Mutations in a minibinder against the Schistosoma putative smile protein

The target is the putative smile protein of Schistosoma, possibly a single domain of it.

Target sequence: MVDYEIRLWCVVRPSHIKSYLLLGDIELTEKANIKLAKQYFEEALKLDPKNIQAKHNLCVALADEDKLEQSESCLLEAIAMEPKPQNHLLQHLEIIRGRLHSRGRHTYTKLKNVN

Starting binder: DRLLKLLKLMDELMSYMKYLVKKIARIMYRRLKNGDDPKPDDEDDEELDKLLDLANEARQYYRSLKLELKDLEDKKDKDKDKDKDKDKDKDKKD

Predicted structure:
Amino acid sequence: MVDYEIRLWCVVRPSHIKSYLLLGDIELTEKANIKLAKQYFEEALKLDPKNIQAKHNLCVALADEDKLEQSESCLLEAIAMEPKPQNHLLQHLEIIRGRLHSRGRHTYTKLKNVN
Amino acid sequence: DRLLKLLKLMDELMSYMKYLVKKIARIMYRRLKNGDDPKPDDEDDEELDKLLDLANEARQYYRSLKLELKDLEDKKDKDKDKDKDKDKDKDKKD
Repeated sequence: MVDYEIRLWCVVRPSHIKSYLLLGDIELTEKANIKLAKQYFEEALKLDPKNIQAKHNLCVALADEDKLEQSESCLLEAIAMEPKPQNHLLQHLEIIRGRLHSRGRHTYTKLKNVN
Repeated sequence: DRLLKLLKLMDELMSYMKYLVKKIARIMYRRLKNGDDPKPDDEDDEELDKLLDLANEARQYYRSLKLELKDLEDKKDKDKDKDKDKDKDKDKKD
């Protein structure tokens, strides 16, 4: 099992953020194990709370769980982490808000051009 | 067809990501077997870092394609609902 060595690496090197991100990605994209993927991304955030990549990955995992309101809040937090928002975060937020609007959950919390 | 192109690109990218993971795991196994602390600028550490960056880039591209796929699926459903609403709306003609 190819991810065994990466998991062992994290035990021996518990502060190696890139390995946690990789393990989370494997769980999310190859194994569809959203819960374990979130745990790895959360470990990366414990090590570096300002890691945008880890935060964004967590937001994506929430959307994959169909927790769209939590994913929206997560993306807003990721956007607030930098003075100039990254374009891909804004694009992902727009998609999540479109899905929320289609479900009727977001009609009165729609963006009012807040910058 | 854009949908078919997206699915093919995502499959190819998944294969590439799996290839990168195999290379990364091999290097990590070698380092763990040798019992050494990772050293900066070691040949294996340098290759490992490059591979991790490549894997991160590939994952970001894959995620972008996956979101586009979901957006296309949502648009298809909206177009169906929009057509039904247009048939009911006062400014439409059947």

All structures and binding effects here come from computation, and none is measured.

1. Let's talk about p.Leu32Ile + p.Asp37Gln + p.Tyr62Thr. It is predicted to hurt binding, so the starting binder remains the baseline. Ile32 keeps leucine's contacts with target Leu8, Trp9 and Val12, and Gln37, in the binder's loop, only grazes target Arg13. On the binder's second helix, Thr62 loses tyrosine's contact with target Thr29, and Lys66 loses its salt bridge to target Asp64. Removing the ring may be the cost, though it is not tested alone.

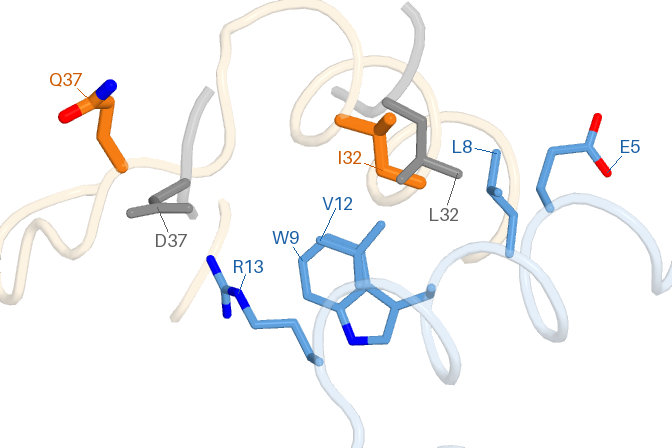
Binder p.Leu32Ile + p.Asp37Gln, old side chains gray and new ones orange, with target Leu8, Trp9, Val12 and Arg13 in blue. Here and below, any dashes link polar atoms that lie close in one sampled model; the discussion ignores those that don't recur across predictions.

2. The p.Pro38Lys design's affinity is estimated to be close to that of the baseline, which stays. The binder's loop proline rests against target Arg13, whereas lysine finds no lasting partner. This loop contact appears dispensable.

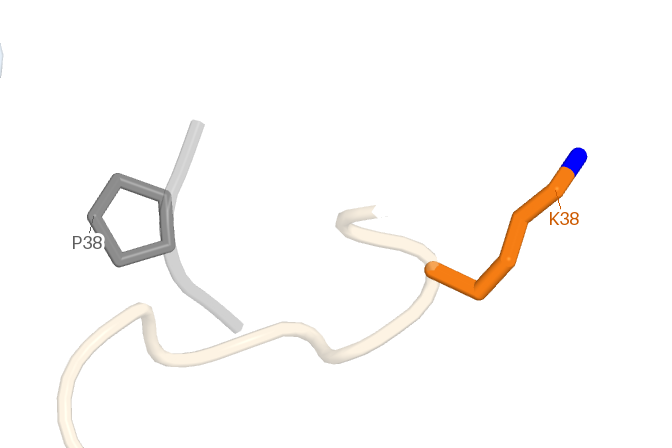
Binder p.Pro38Lys, with the old binder overlaid on the new pose and no target residue near enough to draw.

3. The p.Leu48Ile mutation is neutral for predicted affinity and is not kept. Both side chains lie against target Trp9 from the second helix, so either hydrophobic shape seems to serve. A new hydrogen bond between binder Asp49 and target His16 brings no evident gain.

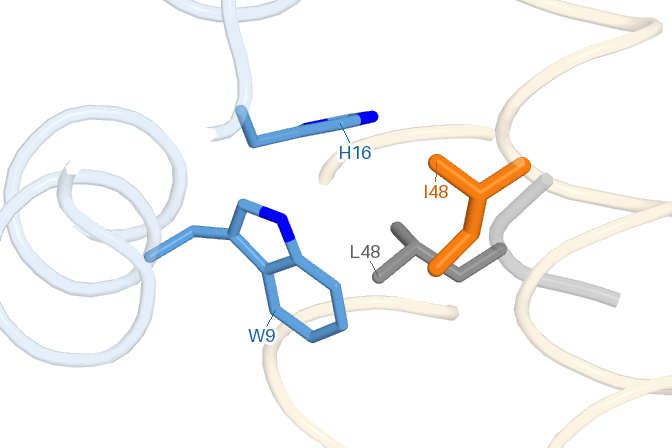
Binder p.Leu48Ile with target Trp9 and His16.

4. Once p.Lys18Arg + p.Leu48Glu + p.Asp53Gln is introduced, the binder is expected to bind far more loosely, and the baseline stands. Binder Arg18, on the first helix, adds a salt bridge to its contact with target Glu30. Binder Glu48 leaves target Trp9 to pair with target Lys18, while binder Gln53 loses aspartate's bridge to that lysine. The new charge pairs apparently cannot replace what is lost.

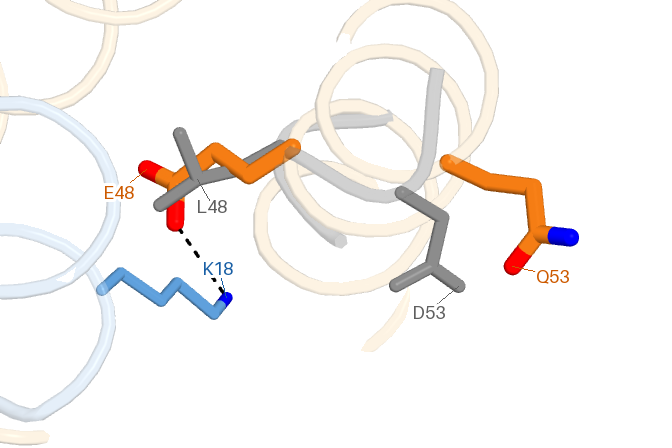
Binder p.Leu48Glu + p.Asp53Gln with target Lys18, the old binder overlaid on the new pose.

5. Consider p.Leu48Glu + p.Ala55Val. Predicted outcome: a large loss of affinity, so the design is dropped. Binder Glu48 again trades target Trp9 for Lys18, position 55 brushes target Asp25 instead of Leu22, and the binder shifts on the target. Both glutamate designs fare badly, suggesting that target Trp9 needs a hydrophobic neighbour here, although neither isolates the mutation.

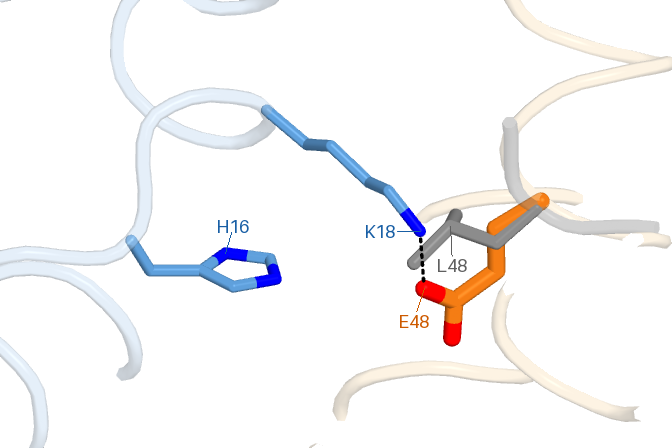
Binder p.Leu48Glu with target His16 and Lys18, the old binder overlaid on the new pose.

6. Let's talk about p.Tyr62Trp + p.Arg63Tyr + p.Asp94Asn. It helps predicted binding and becomes the baseline. On the second helix, Trp62 retains the contact with target Thr29. Binder Tyr63 gives up arginine's hydrogen bond to target Asn57 but covers target Leu28 and Thr29 as well as Val60. The binder's terminal residue 94 stays unengaged. Broader aromatic packing on this largely nonpolar patch is a likely reason, but no single mutation can take the credit.

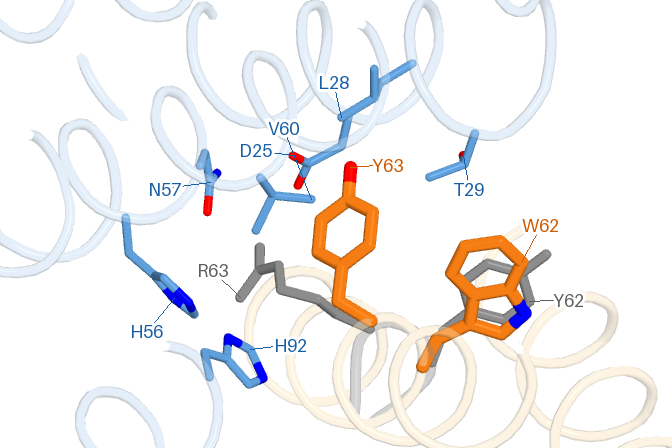
Binder p.Tyr62Trp + p.Arg63Tyr with target Leu28, Thr29, Asn57 and Val60.

7. The affinity of p.Met14Arg + p.Met28Phe + p.Lys66Asn is estimated to be lower than that of the baseline, which stays. Binder Arg14 turns a glancing contact into a hydrogen bond to the backbone of target Thr29. Further along the first helix, Phe28 adds target Glu5 to methionine's partners, Ile6 and Trp9, but binder Leu48 loses that tryptophan. Binder Asn66 reduces the salt bridge with target Asp64 to a hydrogen bond. Either loss could contribute.

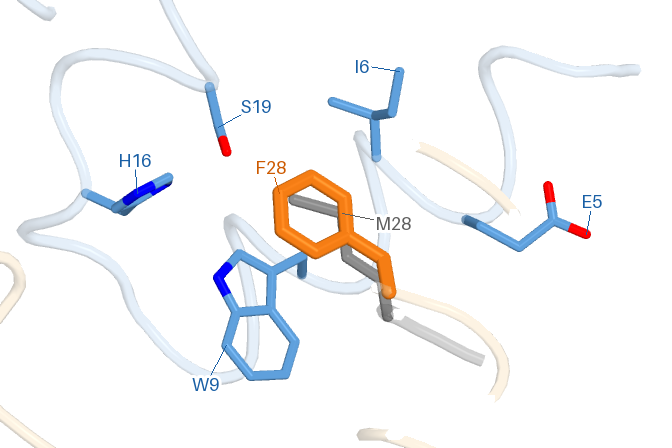
Binder p.Met28Phe with target Glu5, Ile6 and Trp9.

8. The p.Leu52Val + p.Leu67Thr + p.Lys88Asp mutations greatly reduce predicted affinity and are discarded. All lie on the second helix. Val52 keeps target Lys18 but loses Leu22, Thr67 keeps target Ile95 but loses His92, and position 88 has no stable partner either way. Shortening two interface leucines probably costs more than the salt bridges gained by binder Asp74 return.

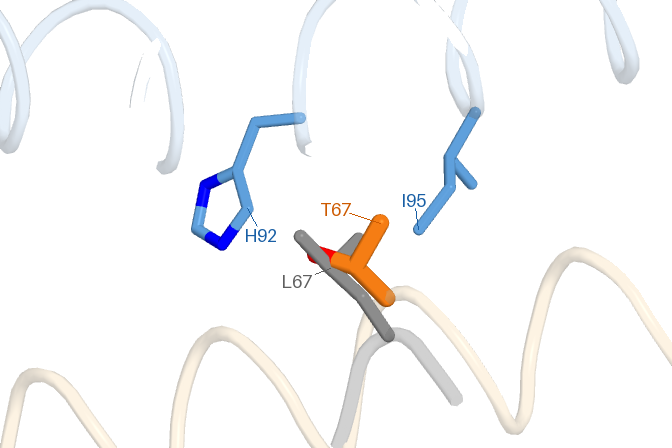
Binder p.Leu67Thr with target His92 and Ile95.

9. Once p.Arg59Met is introduced, the binder is modelled to bind more tightly, giving a new baseline. This second-helix arginine touches target Thr29 and forms a salt bridge with target Asp25, whereas methionine simply lies against the aspartate. Meanwhile, binder Met17 and Val21 gain contact with target Leu22, and binder Met14 with target Thr29. Removing a bulky, charged group may let the first helix settle better.

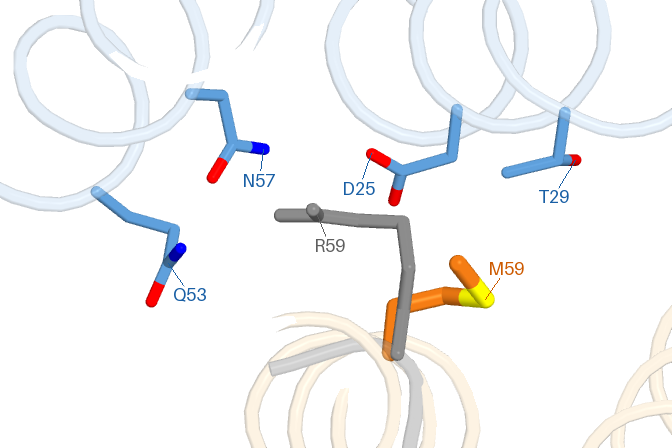
Binder p.Arg59Met with target Asp25, Thr29, Gln53 and Asn57.

10. Consider p.Asp53Asn + p.Gln60Thr. Predicted outcome: essentially no change in affinity, and the baseline stands. Binder Asn53 replaces the salt bridge to target Lys18 with a hydrogen bond. Binder Thr60 keeps a hydrogen bond to target Gln53, loses one to His56 and touches His88. Neutral polar partners seem adequate at these second-helix positions.

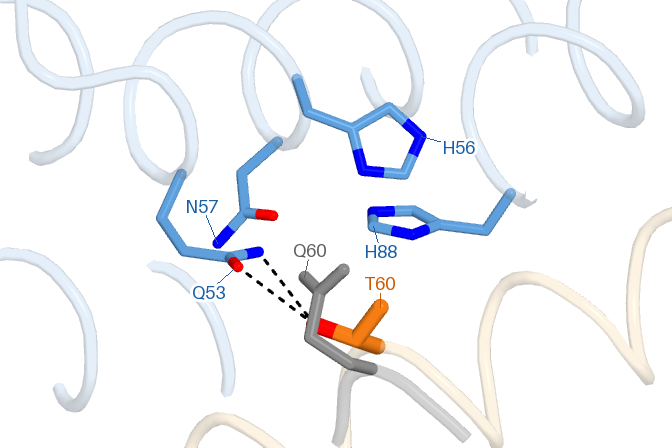
Binder p.Gln60Thr with target Gln53, His56, Asn57 and His88.

11. Let's talk about p.Met59Ala + p.Leu67Arg. It is predicted to help binding and becomes the baseline. Binder Ala59 still touches target Asp25, so a long side chain seems unnecessary there. Binder Arg67 preserves leucine's contact with target His92 and adds a backbone hydrogen bond with target Arg99, which also gains a salt bridge from binder Asp71. These polar links may explain the gain, but the two mutations are not separated.

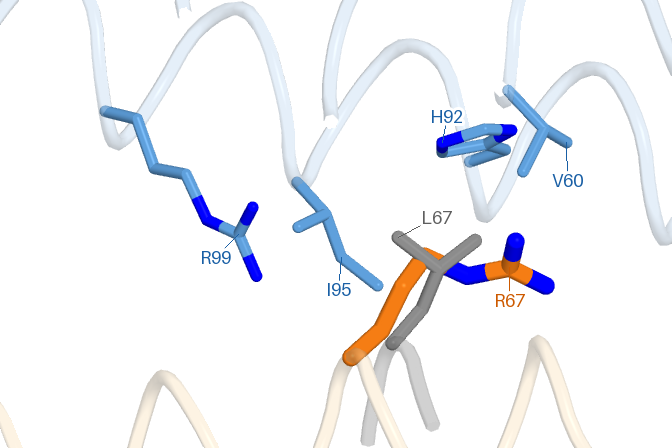
Binder p.Leu67Arg with target Val60, His92, Ile95 and Arg99.

12. The p.Gln60Asn + p.Lys93Asp design has an estimated affinity near the baseline's and is not kept. The shorter binder Asn60 holds the hydrogen bond to target Gln53 but loses the one to Asn57, which thus appears to matter little. Binder position 93 has no lasting contact before or after.

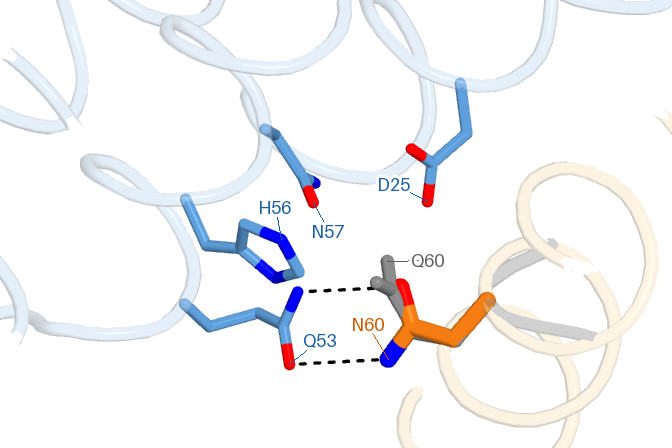
Binder p.Gln60Asn with target Asp25, Gln53, His56 and Asn57.

13. The p.Asp71Ala mutation is neutral for computed affinity, leaving the baseline in place. The second helix loses both this aspartate's salt bridge and Arg67's backbone hydrogen bond to target Arg99. Either these links are worth little, or new contacts compensate: binder Arg67 with target Ile95, and binder Pro38 with target Arg13.

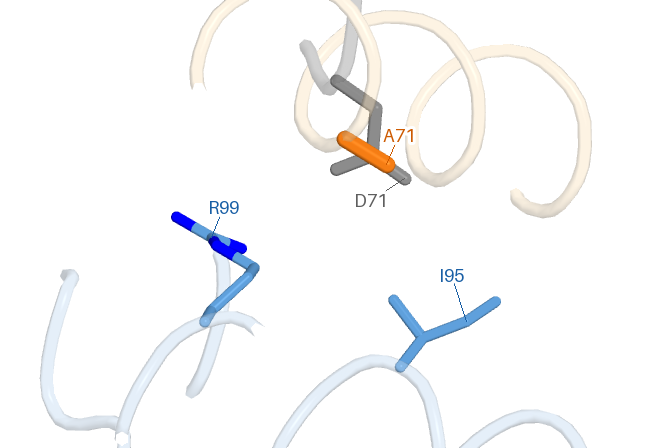
Binder p.Asp71Ala with target Ile95 and Arg99.

14. Once p.Tyr29Phe + p.Lys66Glu is introduced, the binder is predicted to bind far more loosely, so neither mutation is kept. Binder Phe29 lies against target Glu5 just as tyrosine does. Binder Glu66 loses the salt bridge to target Asp64, and binder Arg67 loses its bond to target Arg99. Reversing the charge opposite an acidic residue is the likelier cause, though it is not isolated.

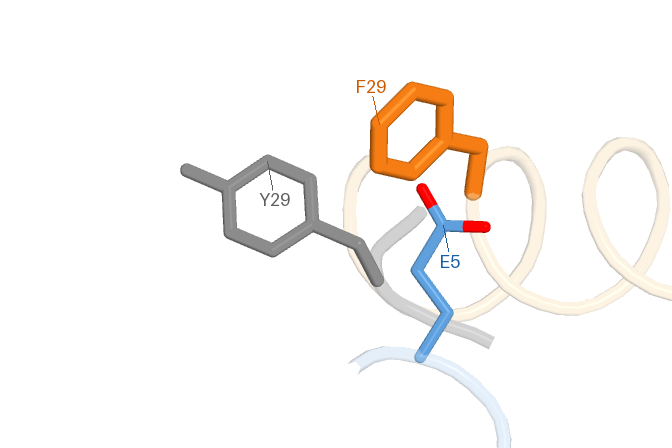
Binder p.Tyr29Phe with target Glu5.

15. Consider p.Leu32Met + p.Ser64His. Predicted outcome: about the same affinity, so the baseline stays. Binder Met32 keeps target Leu8 and Trp9 but loses Val12, and binder position 64 has no settled partner with either side chain. Position 32 seems to tolerate another hydrophobic shape.

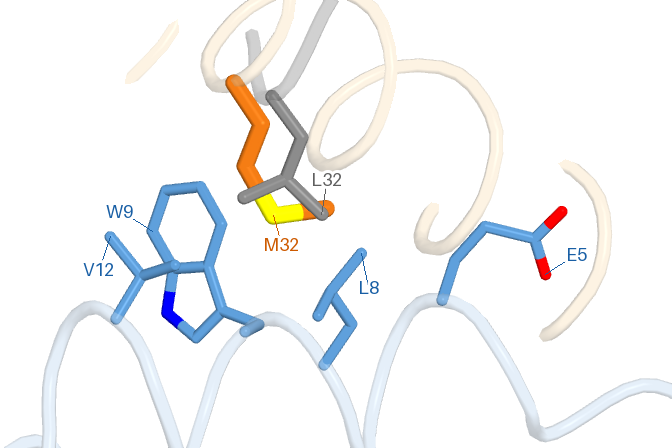
Binder p.Leu32Met with target Leu8, Trp9 and Val12.

16. Let's talk about p.Met28Arg. It severely hurts predicted binding and is discarded. In the baseline, this first-helix methionine nestles against target Glu5, Ile6 and Trp9. With arginine the binder cannot be placed reliably, so its contacts are unknown. Burying a charge against the isoleucine and tryptophan is a plausible penalty.

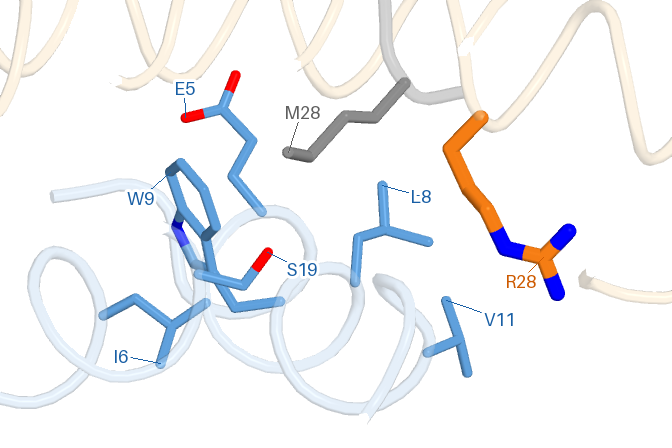
Binder p.Met28Arg with target Glu5, Ile6, Leu8 and Trp9.

The best overall is design 11, predicted to bind far better than the start. Relative to the starting binder, it carries p.Arg59Ala + p.Tyr62Trp + p.Arg63Tyr + p.Leu67Arg + p.Asp94Asn, and its interface is modelled with confidence.

Final binder: DRLLKLLKLMDELMSYMKYLVKKIARIMYRRLKNGDDPKPDDEDDEELDKLLDLANEAAQYWYSLKRELKDLEDKKDKDKDKDKDKDKDKDKKN

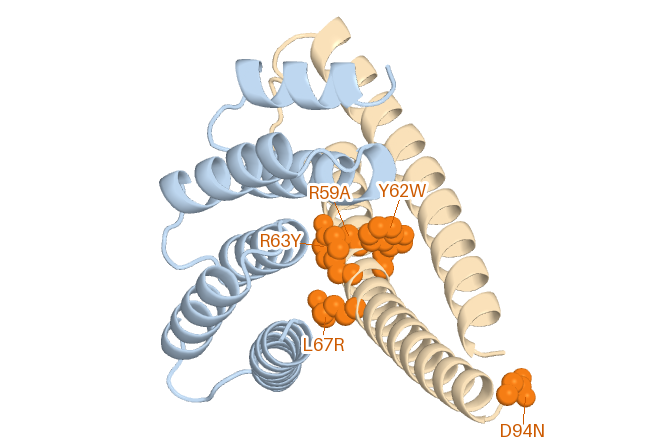
The final complex, with the target pale blue, the binder pale orange and side chains that differ from the start as orange spheres.

What does this target want? The predictions favor hydrophobic side chains around target Trp9: methionine at binder position 28, leucine or methionine at 32, and leucine or isoleucine at 48. They also favor binder Leu52 against target Leu22, and aromatic rings at binder positions 62 and 63 over target Leu28, Thr29 and Val60. Binder position 59 does better uncharged, despite facing target Asp25. Position 66 suits lysine opposite target Asp64, and 67 suits a side chain long enough to reach target His92, such as leucine or arginine. Binder positions 38, 60 and 71 are more forgiving.

The predictions disfavor arginine at binder position 28, glutamate at 48 or 66, and shortened side chains at 52, 62 or 67, although only the first is tested alone. Across these designs, an added salt bridge appears to be a poor exchange for lost hydrophobic packing.